Side-chain changes in a helical minibinder against a bacterial DUF2267 domain-containing protein

This site on a bacterial DUF2267 domain-containing protein poses a problem of mixed chemistry. Leucine, methionine and phenylalanine side chains lie among glycines, which expose backbone, and polar serines and glutamines. A binder has to cover the nonpolar surface while accommodating the polar groups beside it. All complexes described here are models, and every binding outcome is a prediction drawn from them rather than a measurement.

Target sequence: MHELVRRVSENIGISTDTADTALRIVLNFLDRDGPSDKVHELAEKLGLTDFLSAAPSGGGGLFAGLGGLVGGGAMAAFTQLSSAGLDMGEIQGLTREFVDYAREHAGSDLVDDIVGAIPGLEQFV

Starting 90-residue binder: SPKEDKKVRKAQKKLVKKLIKVLKKFKKKLENKDDGDDEEIKALIKLIKILMRELNKLLKSLKNGGDLDDILNKIVFIIIMAAEIAKAIN

Co-folded model of the target and the binder:
Amino acid sequence: MHELVRRVSENIGISTDTADTALRIVLNFLDRDGPSDKVHELAEKLGLTDFLSAAPSGGGGLFAGLGGLVGGGAMAAFTQLSSAGLDMGEIQGLTREFVDYAREHAGSDLVDDIVGAIPGLEQFV
Amino acid sequence: SPKEDKKVRKAQKKLVKKLIKVLKKFKKKLENKDDGDDEEIKALIKLIKILMRELNKLLKSLKNGGDLDDILNKIVFIIIMAAEIAKAIN
């Protein structure tokens, strides 16, 4: 079990299975909507490369027909996380834990590059 | 101050109730457009249902003395999501 999965499970108060699923949803959202090369670099530095290769494929096209909407991927990610059993407070806590861990282990510059490359995402972190 | 907290809590309750009504109108508008084949309309309706459930949780939290800063952050997030849904309906 990855350290971040345990950390999220303990700090947010969700099961390790839910935390694992939620982190896979977050990483694949970043890979799909953000700079894939930088997201893969982040995953390598965090030891989470398997989360990208084993991610759920469902929900990724959830608002795809709404082309041109800034935040369409964020709406899809929020819907996927809620469908996986996270409530809004848990999603906010998960996001905070992920960003904190990523900055600690991969550096703030890489994290800022990824967040800055996804239109509108800066408002949610 | 406890007096300011009481005023803020009352304002947040009114805002949450208004958001629920707005989202119900969005949901009805989307349901009238949904002829069963539009997956994006179905996804928007699902998102609205999730947001309305979260708003009902916030209303209970406000009645039970929940933390005002935490509640405000959640309200702001839901407002942003509602604005995106409004753009998608047009």
């Amino acid at each position: 079990m990855h350290e971040l999965v345990r950390r999220v499970s303990e700090n947010i108060g969700i099961s390790t299975d839910t935390a694992d699923t939620a982190l896979r949803i977050v990483l694949n959202f970043l890979d799909r909507d953000g700079p894939s090369d930088k997201v893969h670099e982040l995953a390598e530095k965090l030891g989470l490369t398997d989360f990208l290769s084993a991610a759920p494929s469902g929900g990724g096209g959830l608002f795809a027909g709404l082309g041109g909407l800034v935040g369409g991927g964020a709406m899809a990610a929020f819907t996927q996380l809620s469908s996986a059993g996270l409530d809004m407070g848990e999603i906010q806590g998960l996001t905070r834990e992920f960003v904190d861990y990523a900055r600690e282990h991969a550096g703030s510059d890489l994290v800022d590059d990824i967040v800055g490359a996804i239109p509108g995402l800066e408002q949610f972190v | 101050s406890p007096k300011e907290d009481k005023k803020v809590r009352k304002a947040q309750k009114k805002l949450v109730k208004k958001l629920i009504k707005v989202l119900k109108k969005f949901k009805k508008k989307l349901e009238n457009k949904d002829d069963g084949d539009d997956e994006e309309i179905k996804a928007l309706i699902k998102l609205i249902k999730i947001l309305m459930r979260e708003l009902n949780k916030l209303l209970k939290s406000l009645k039970n003395g929940g933390d005002l800063d935490d509640i405000l952050n959640k309200i702001v997030f839901i407002i942003i999501m509602a604005a995106e849904i409004a753009k998608a309906i047009n």

The binder meets the target with its second and third helices. Each variant is compared with the parent sequence, the best design up to that point, and all changes are made in the binder.

The first variant, K74M, replaces a third-helix lysine that rests against target Met88. It is strongly disfavored by the calculation and is dropped. No reliable complex emerges, so the new contacts are unknown. Methionine keeps a long, flexible chain but lacks the charged amine, which suggests that a polar tip matters here.

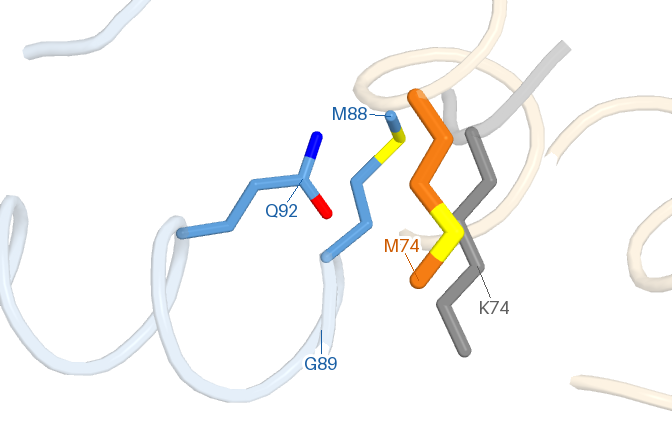
K74M near target Met88, Gly89 and Gln92, with the old side chain in gray, the new one in orange and target residues in blue. These views use one predicted model apiece and draw its polar contacts as dashes; only those that persist from model to model count as bonds in the text.

E84T changes a third-helix glutamate that lies against target Met75. Predicted binding is improved, and this variant becomes the parent sequence. Threonine retains Met75 and adds the target's Leu69 and Gly71, while binder Glu40 gains a hydrogen bond to the backbone of target Ala64. A short, uncharged side chain with a methyl group probably suits this nonpolar patch better than a carboxylate.

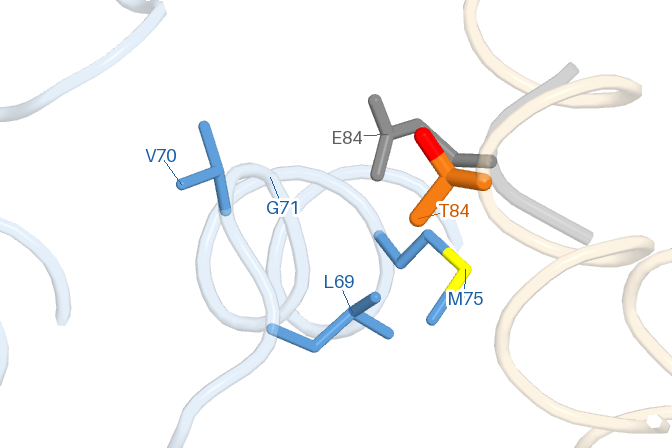
E84T beside target Leu69, Val70, Gly71 and Met75.

F77I and I80S are made together in the third helix, where Phe77 touches target Phe78, Met88 and Phe124, and Ile80 touches target Gln123. The pair is predicted to bind more tightly, and both changes are carried forward. Ile77 trades Phe78 for Gln123 while keeping its other partners, and Ser80 forms a hydrogen bond to Gln123. Binder Asn73 also gains a hydrogen bond to target Gln92. A better fit at 77 and a polar partner for the glutamine could each contribute, but this variant cannot separate them.

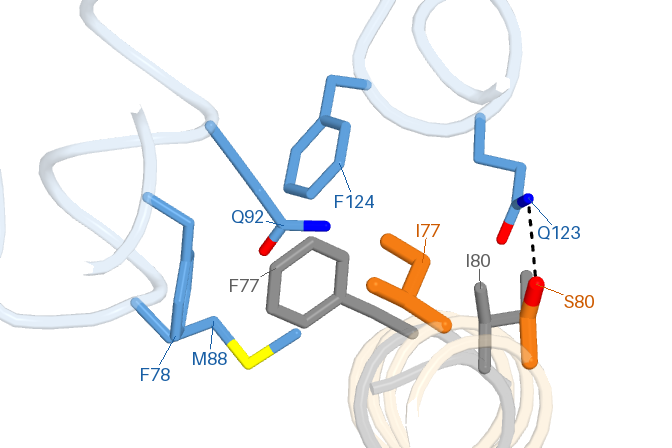
F77I and I80S among target Phe78, Met88, Gln92, Gln123 and Phe124.

D5S alters a first-helix aspartate that has no lasting contact with the target. Predicted binding is essentially unchanged, so Asp5 stays. The serine is also out of reach of the target, which probably explains why the lost charge matters little.

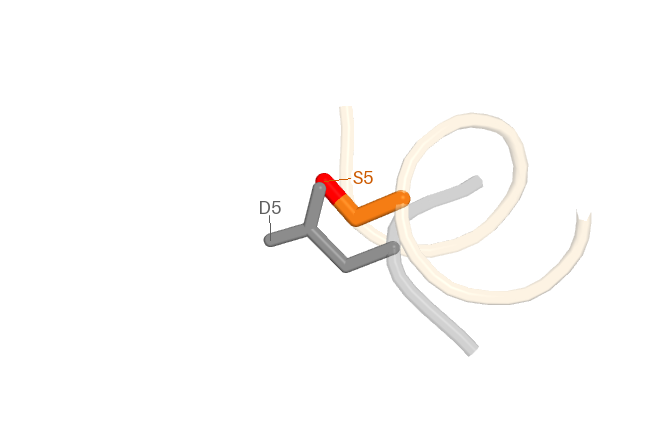
D5S, with no target residue near enough to be drawn.

N73S shortens the third-helix asparagine that is hydrogen-bonded to target Gln92. The change is expected to enhance affinity and joins the parent sequence. Serine preserves the hydrogen bond, and binder Ile77 now reaches Gln92 as well. The smaller side chain may let the glutamine settle closer to the helix.

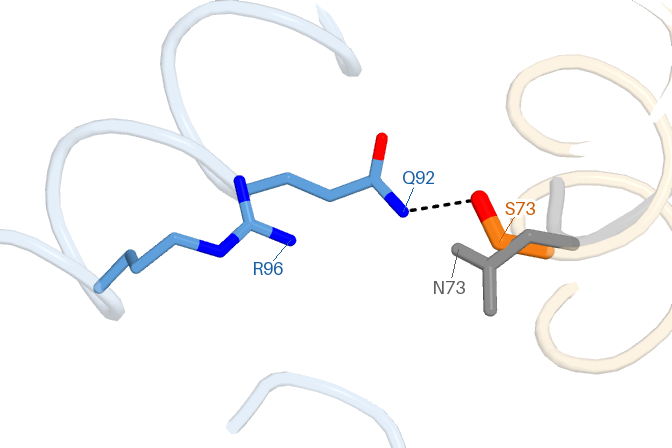
N73S near target Gln92 and Arg96.

In M81F, the residue replaced is a third-helix methionine lying against target Met75, Phe78 and Phe124. The calculation shows no clear preference, and methionine is retained. Phenylalanine keeps all three partners and adds target Ala74. There appears to be room for a ring, although the extra contact brings no evident gain.

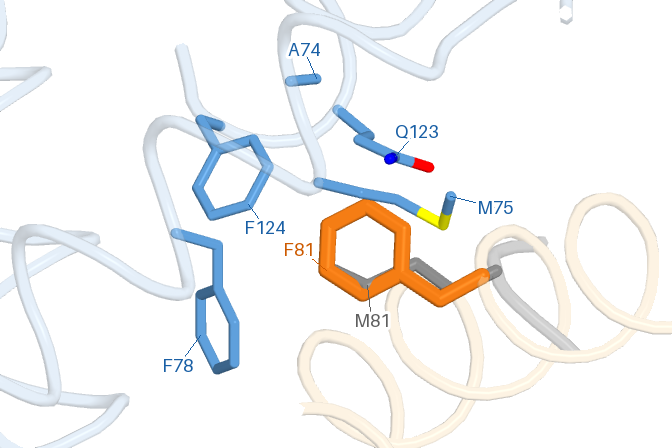
M81F among target Ala74, Met75, Phe78, Gln123 and Phe124.

E40S changes a second-helix glutamate that sits against target Gly65. This variant is predicted to bind about as well as the parent sequence and is not adopted. Serine forms a hydrogen bond to the Gly65 backbone and touches target Leu66, while binder Ile85 picks up target Met75. Neither removing the charge nor adding this bond seems sufficient to help, perhaps because water can satisfy an exposed backbone equally well.

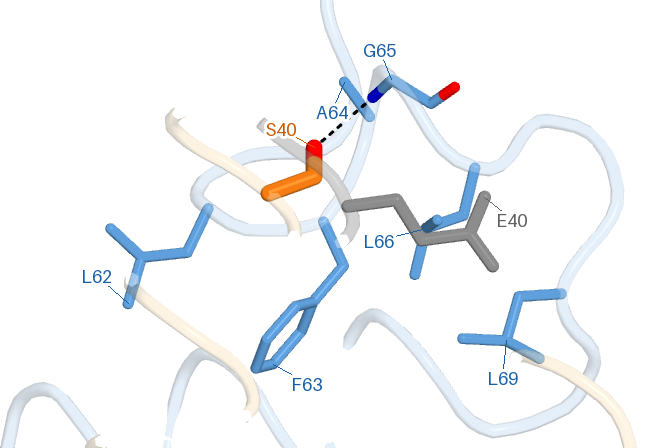
E40S beside target Leu62, Phe63, Ala64, Gly65, Leu66 and Leu69.

I77F restores the original ring in place of an isoleucine that contacts target Met88, Gln92 and Phe124. Predicted binding is sharply reduced, so isoleucine remains. The ring regains target Phe78 but loses Gln92. Contacts also shift along the second helix, where binder Ala43, Leu44 and Lys46 lose target Leu62, Leu66 and Thr79, respectively, although a few others form. The bulkier residue may alter how the whole binder sits, and the result suggests that F77I contributed to the earlier gain.

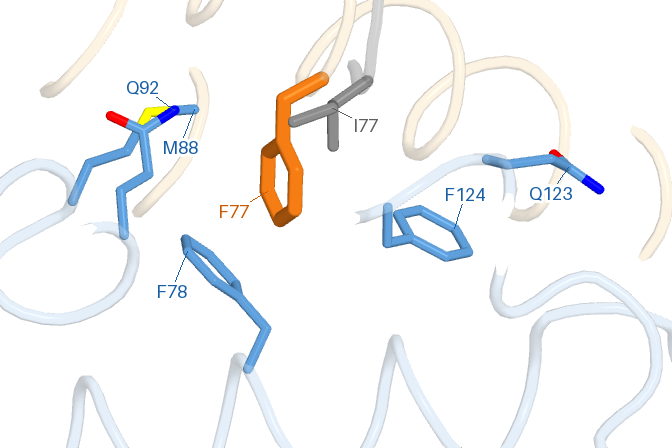
I77F among target Phe78, Met88, Gln92, Gln123 and Phe124.

The next variant combines L44F and T84Y. Leu44, in the second helix, touches target Leu66, and Thr84 touches target Leu69 and Met75. The calculation disfavors the pair, and neither is kept. Both rings retain the old partners, with Phe44 adding target Phe63 and Tyr84 adding target Val70, but binder Ala88 loses target Leu69. Crowding near the target's loop is a possible cause, though it cannot be assigned to either change alone.

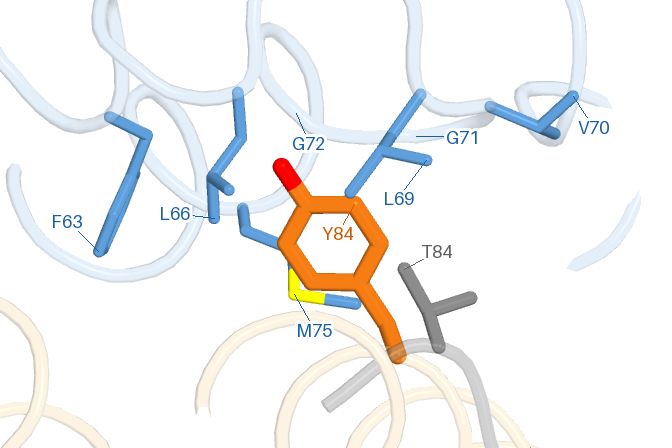
T84Y near target Phe63, Leu66, Leu69, Val70, Gly71, Gly72 and Met75.

L58I, at a second-helix leucine with no persistent target contact, is paired with M81F, at the methionine touching target Met75, Phe78 and Phe124. Little difference in affinity is expected, and the parent sequence stands. Ile58 stays off the interface, and Phe81 again adds target Ala74. Binder Thr84 gains a hydrogen bond to the backbone of target Val70, while binder Ala88 loses target Leu69, and these small shifts may offset each other.

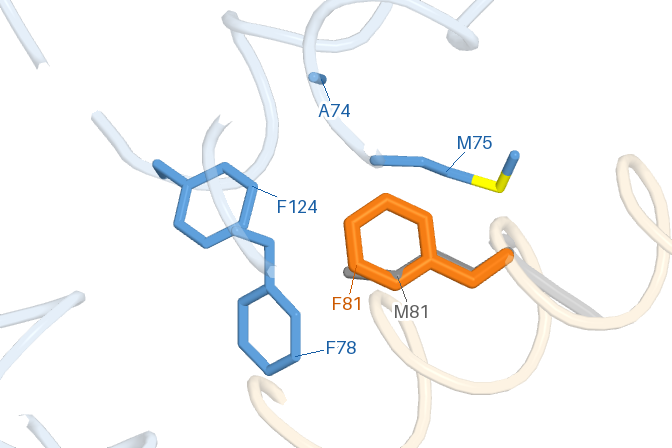
M81F beside target Ala74, Met75, Phe78 and Phe124.

E54L replaces a second-helix glutamate that lies against target Met88 and accepts a hydrogen bond from its backbone. The variant is predicted to bind much more weakly and is discarded. Leucine touches target Phe78 and Met88 but cannot make that bond. Binder Lys74 also loses a hydrogen bond to target Gln92, and binder Ala43 and Ile50 lose target Leu62 and Phe78. The glutamate probably fixes the position of the helix in a way that nonpolar contact cannot.

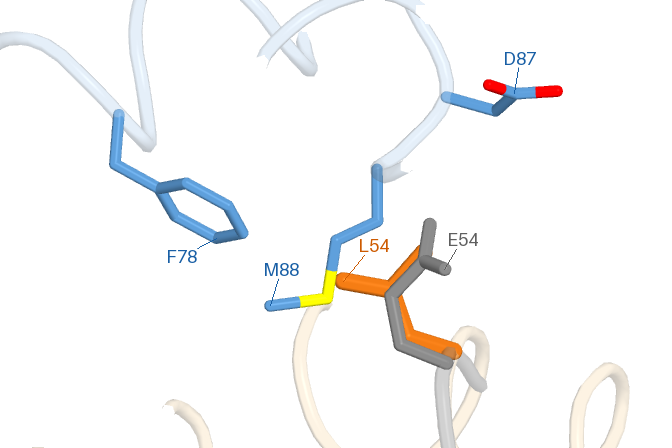
E54L near target Phe78, Asp87 and Met88.

I77E puts a carboxylate where isoleucine meets target Met88, Gln92 and Phe124. A large loss of affinity is predicted, and the change is rejected. The model yields no dependable binding arrangement to inspect. A likely reason is the cost of burying a charge between methionine and phenylalanine side chains.

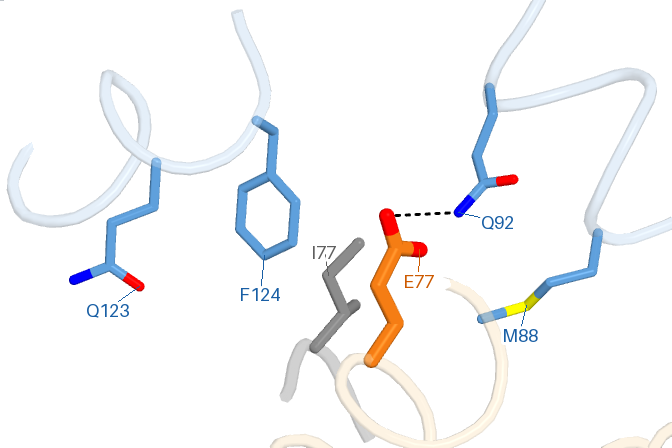
I77E among target Met88, Gln92, Gln123 and Phe124.

E39D shortens a second-helix glutamate that only grazes target Gly61 and Gly65. It is accompanied by M81F, at the methionine facing target Met75, Phe78 and Phe124. Predicted binding stays about level, and neither change is retained. Asp39 makes no lasting contact, and Phe81 once more adds target Ala74. The marginal contacts of position 39 appear dispensable.

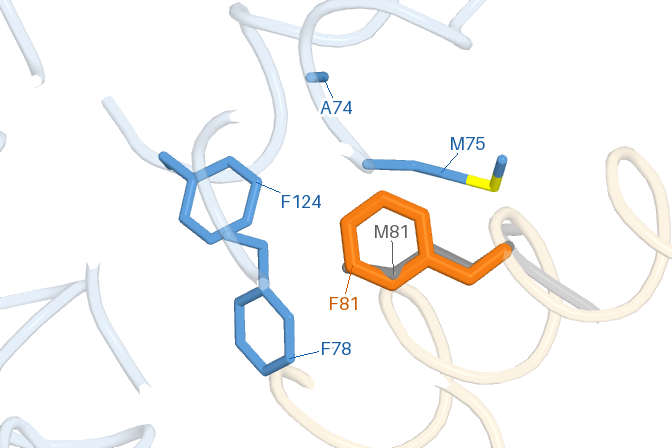
M81F with target Ala74, Met75, Phe78 and Phe124.

D38S and E40L replace two acidic residues, a loop aspartate that does not engage the target and the glutamate against target Gly65. This variant is favored by the calculation and becomes the parent sequence. Ser38 remains clear of the target and Leu40 still touches Gly65, so the contacts do not explain the gain. Leucine may suit the nonpolar surroundings, or the lower negative charge may help, but neither change is tested alone.

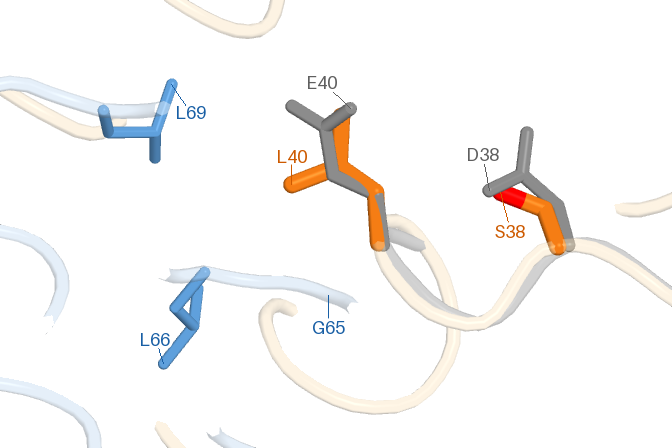
E40L and D38S, with target Gly65, Leu66 and Leu69.

T84D exchanges the threonine touching target Leu69 and Met75 for aspartate. The change is expected to reduce affinity, so threonine is kept. Asp84 contacts only Met75. Elsewhere, binder Ala43 loses target Leu62, while binder Leu40 and Lys46 gain target Leu66 and Phe63. Since both acidic residues fare worse than threonine, this patch seems poorly suited to a negative charge, whatever the chain length.

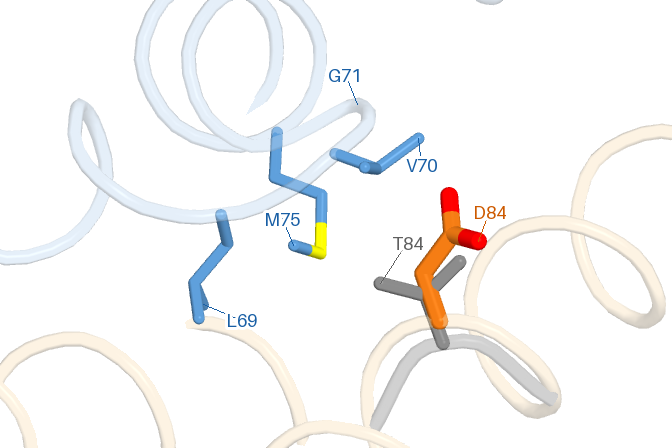
T84D beside target Leu69, Val70, Gly71 and Met75.

A43V and I77L are combined next. Ala43, in the second helix, touches target Leu62 and Leu66, while Ile77 now contacts target Met88, Gln92, Gln123 and Phe124. The variant is predicted to bind more weakly and is set aside. Val43 keeps both leucines, but Leu77 loses both glutamines. Binder Lys74 also parts from target Gln92, and binder Leu40 from target Gly65. The branching of isoleucine may matter, although the added bulk at 43 could equally be responsible.

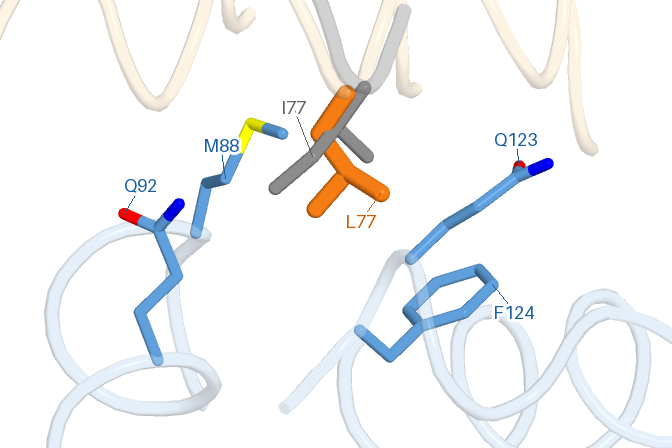
I77L among target Met88, Gln92, Gln123 and Phe124.

I50Y replaces a second-helix isoleucine lying against target Phe78, Thr79 and Ser82, and the accompanying S80L replaces the serine hydrogen-bonded to target Gln123. The pair is heavily disfavored by the calculation and is not carried forward. No trustworthy complex is obtained. Tyrosine may be too large for its place, and leucine cannot form the serine's hydrogen bond, but their separate effects are unknown.

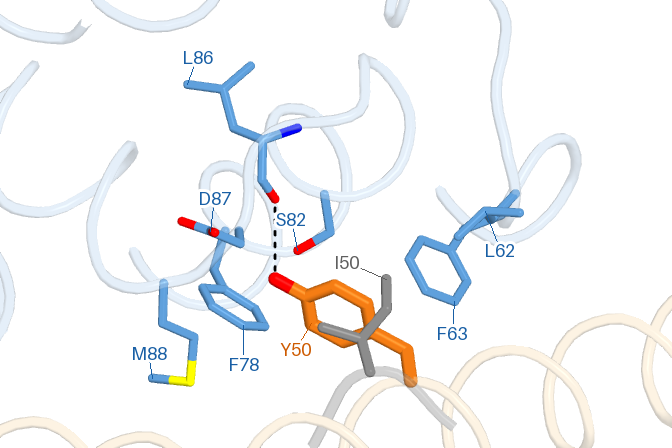
I50Y near target Leu62, Phe63, Phe78, Ser82, Leu86, Asp87 and Met88.

The best design overall carries D38S, E40L, N73S, F77I, I80S and E84T. Its interface is modeled with confidence, and it is predicted to bind much more tightly than the starting binder.

Final binder: SPKEDKKVRKAQKKLVKKLIKVLKKFKKKLENKDDGDSELIKALIKLIKILMRELNKLLKSLKNGGDLDDILSKIVIIISMAATIAKAIN

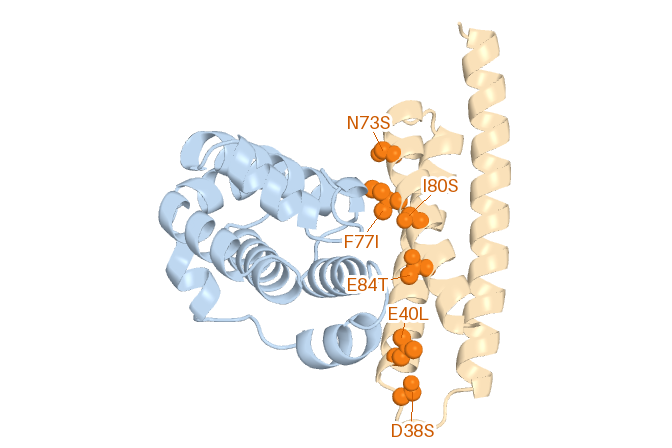
The final complex, with the target in pale blue, the binder in pale orange and side chains that differ from the start as orange spheres.

For this target, the predictions favor a nonpolar center of moderately sized side chains. Binder Leu47, Ile50, Leu51 and Met81 surround target Phe78, and position 81 accepts phenylalanine without benefit. Isoleucine is the preferred residue at 77, against target Met88 and Phe124. Binder Leu40, Ala43, Leu44, Thr84 and Ala88 cover the target's stretch from Leu62 to Leu69, with small, uncharged threonine preferred at 84.

Around this center, the models favor polar partners. Binder Glu54 bonds to the backbone of target Met88, Ser73 and Lys74 to target Gln92, and Ser80 to target Gln123. Binder Lys46, never varied, bonds to target Ser83. The changes to avoid, on these predictions, are nonpolar replacements at 54 or 74, acidic residues at 77 or 84, and phenylalanine at 77. Rings at 44, 50 and 84, leucine at 77 or 80, and valine at 43 are also suspect, though each appears only in a disfavored pair.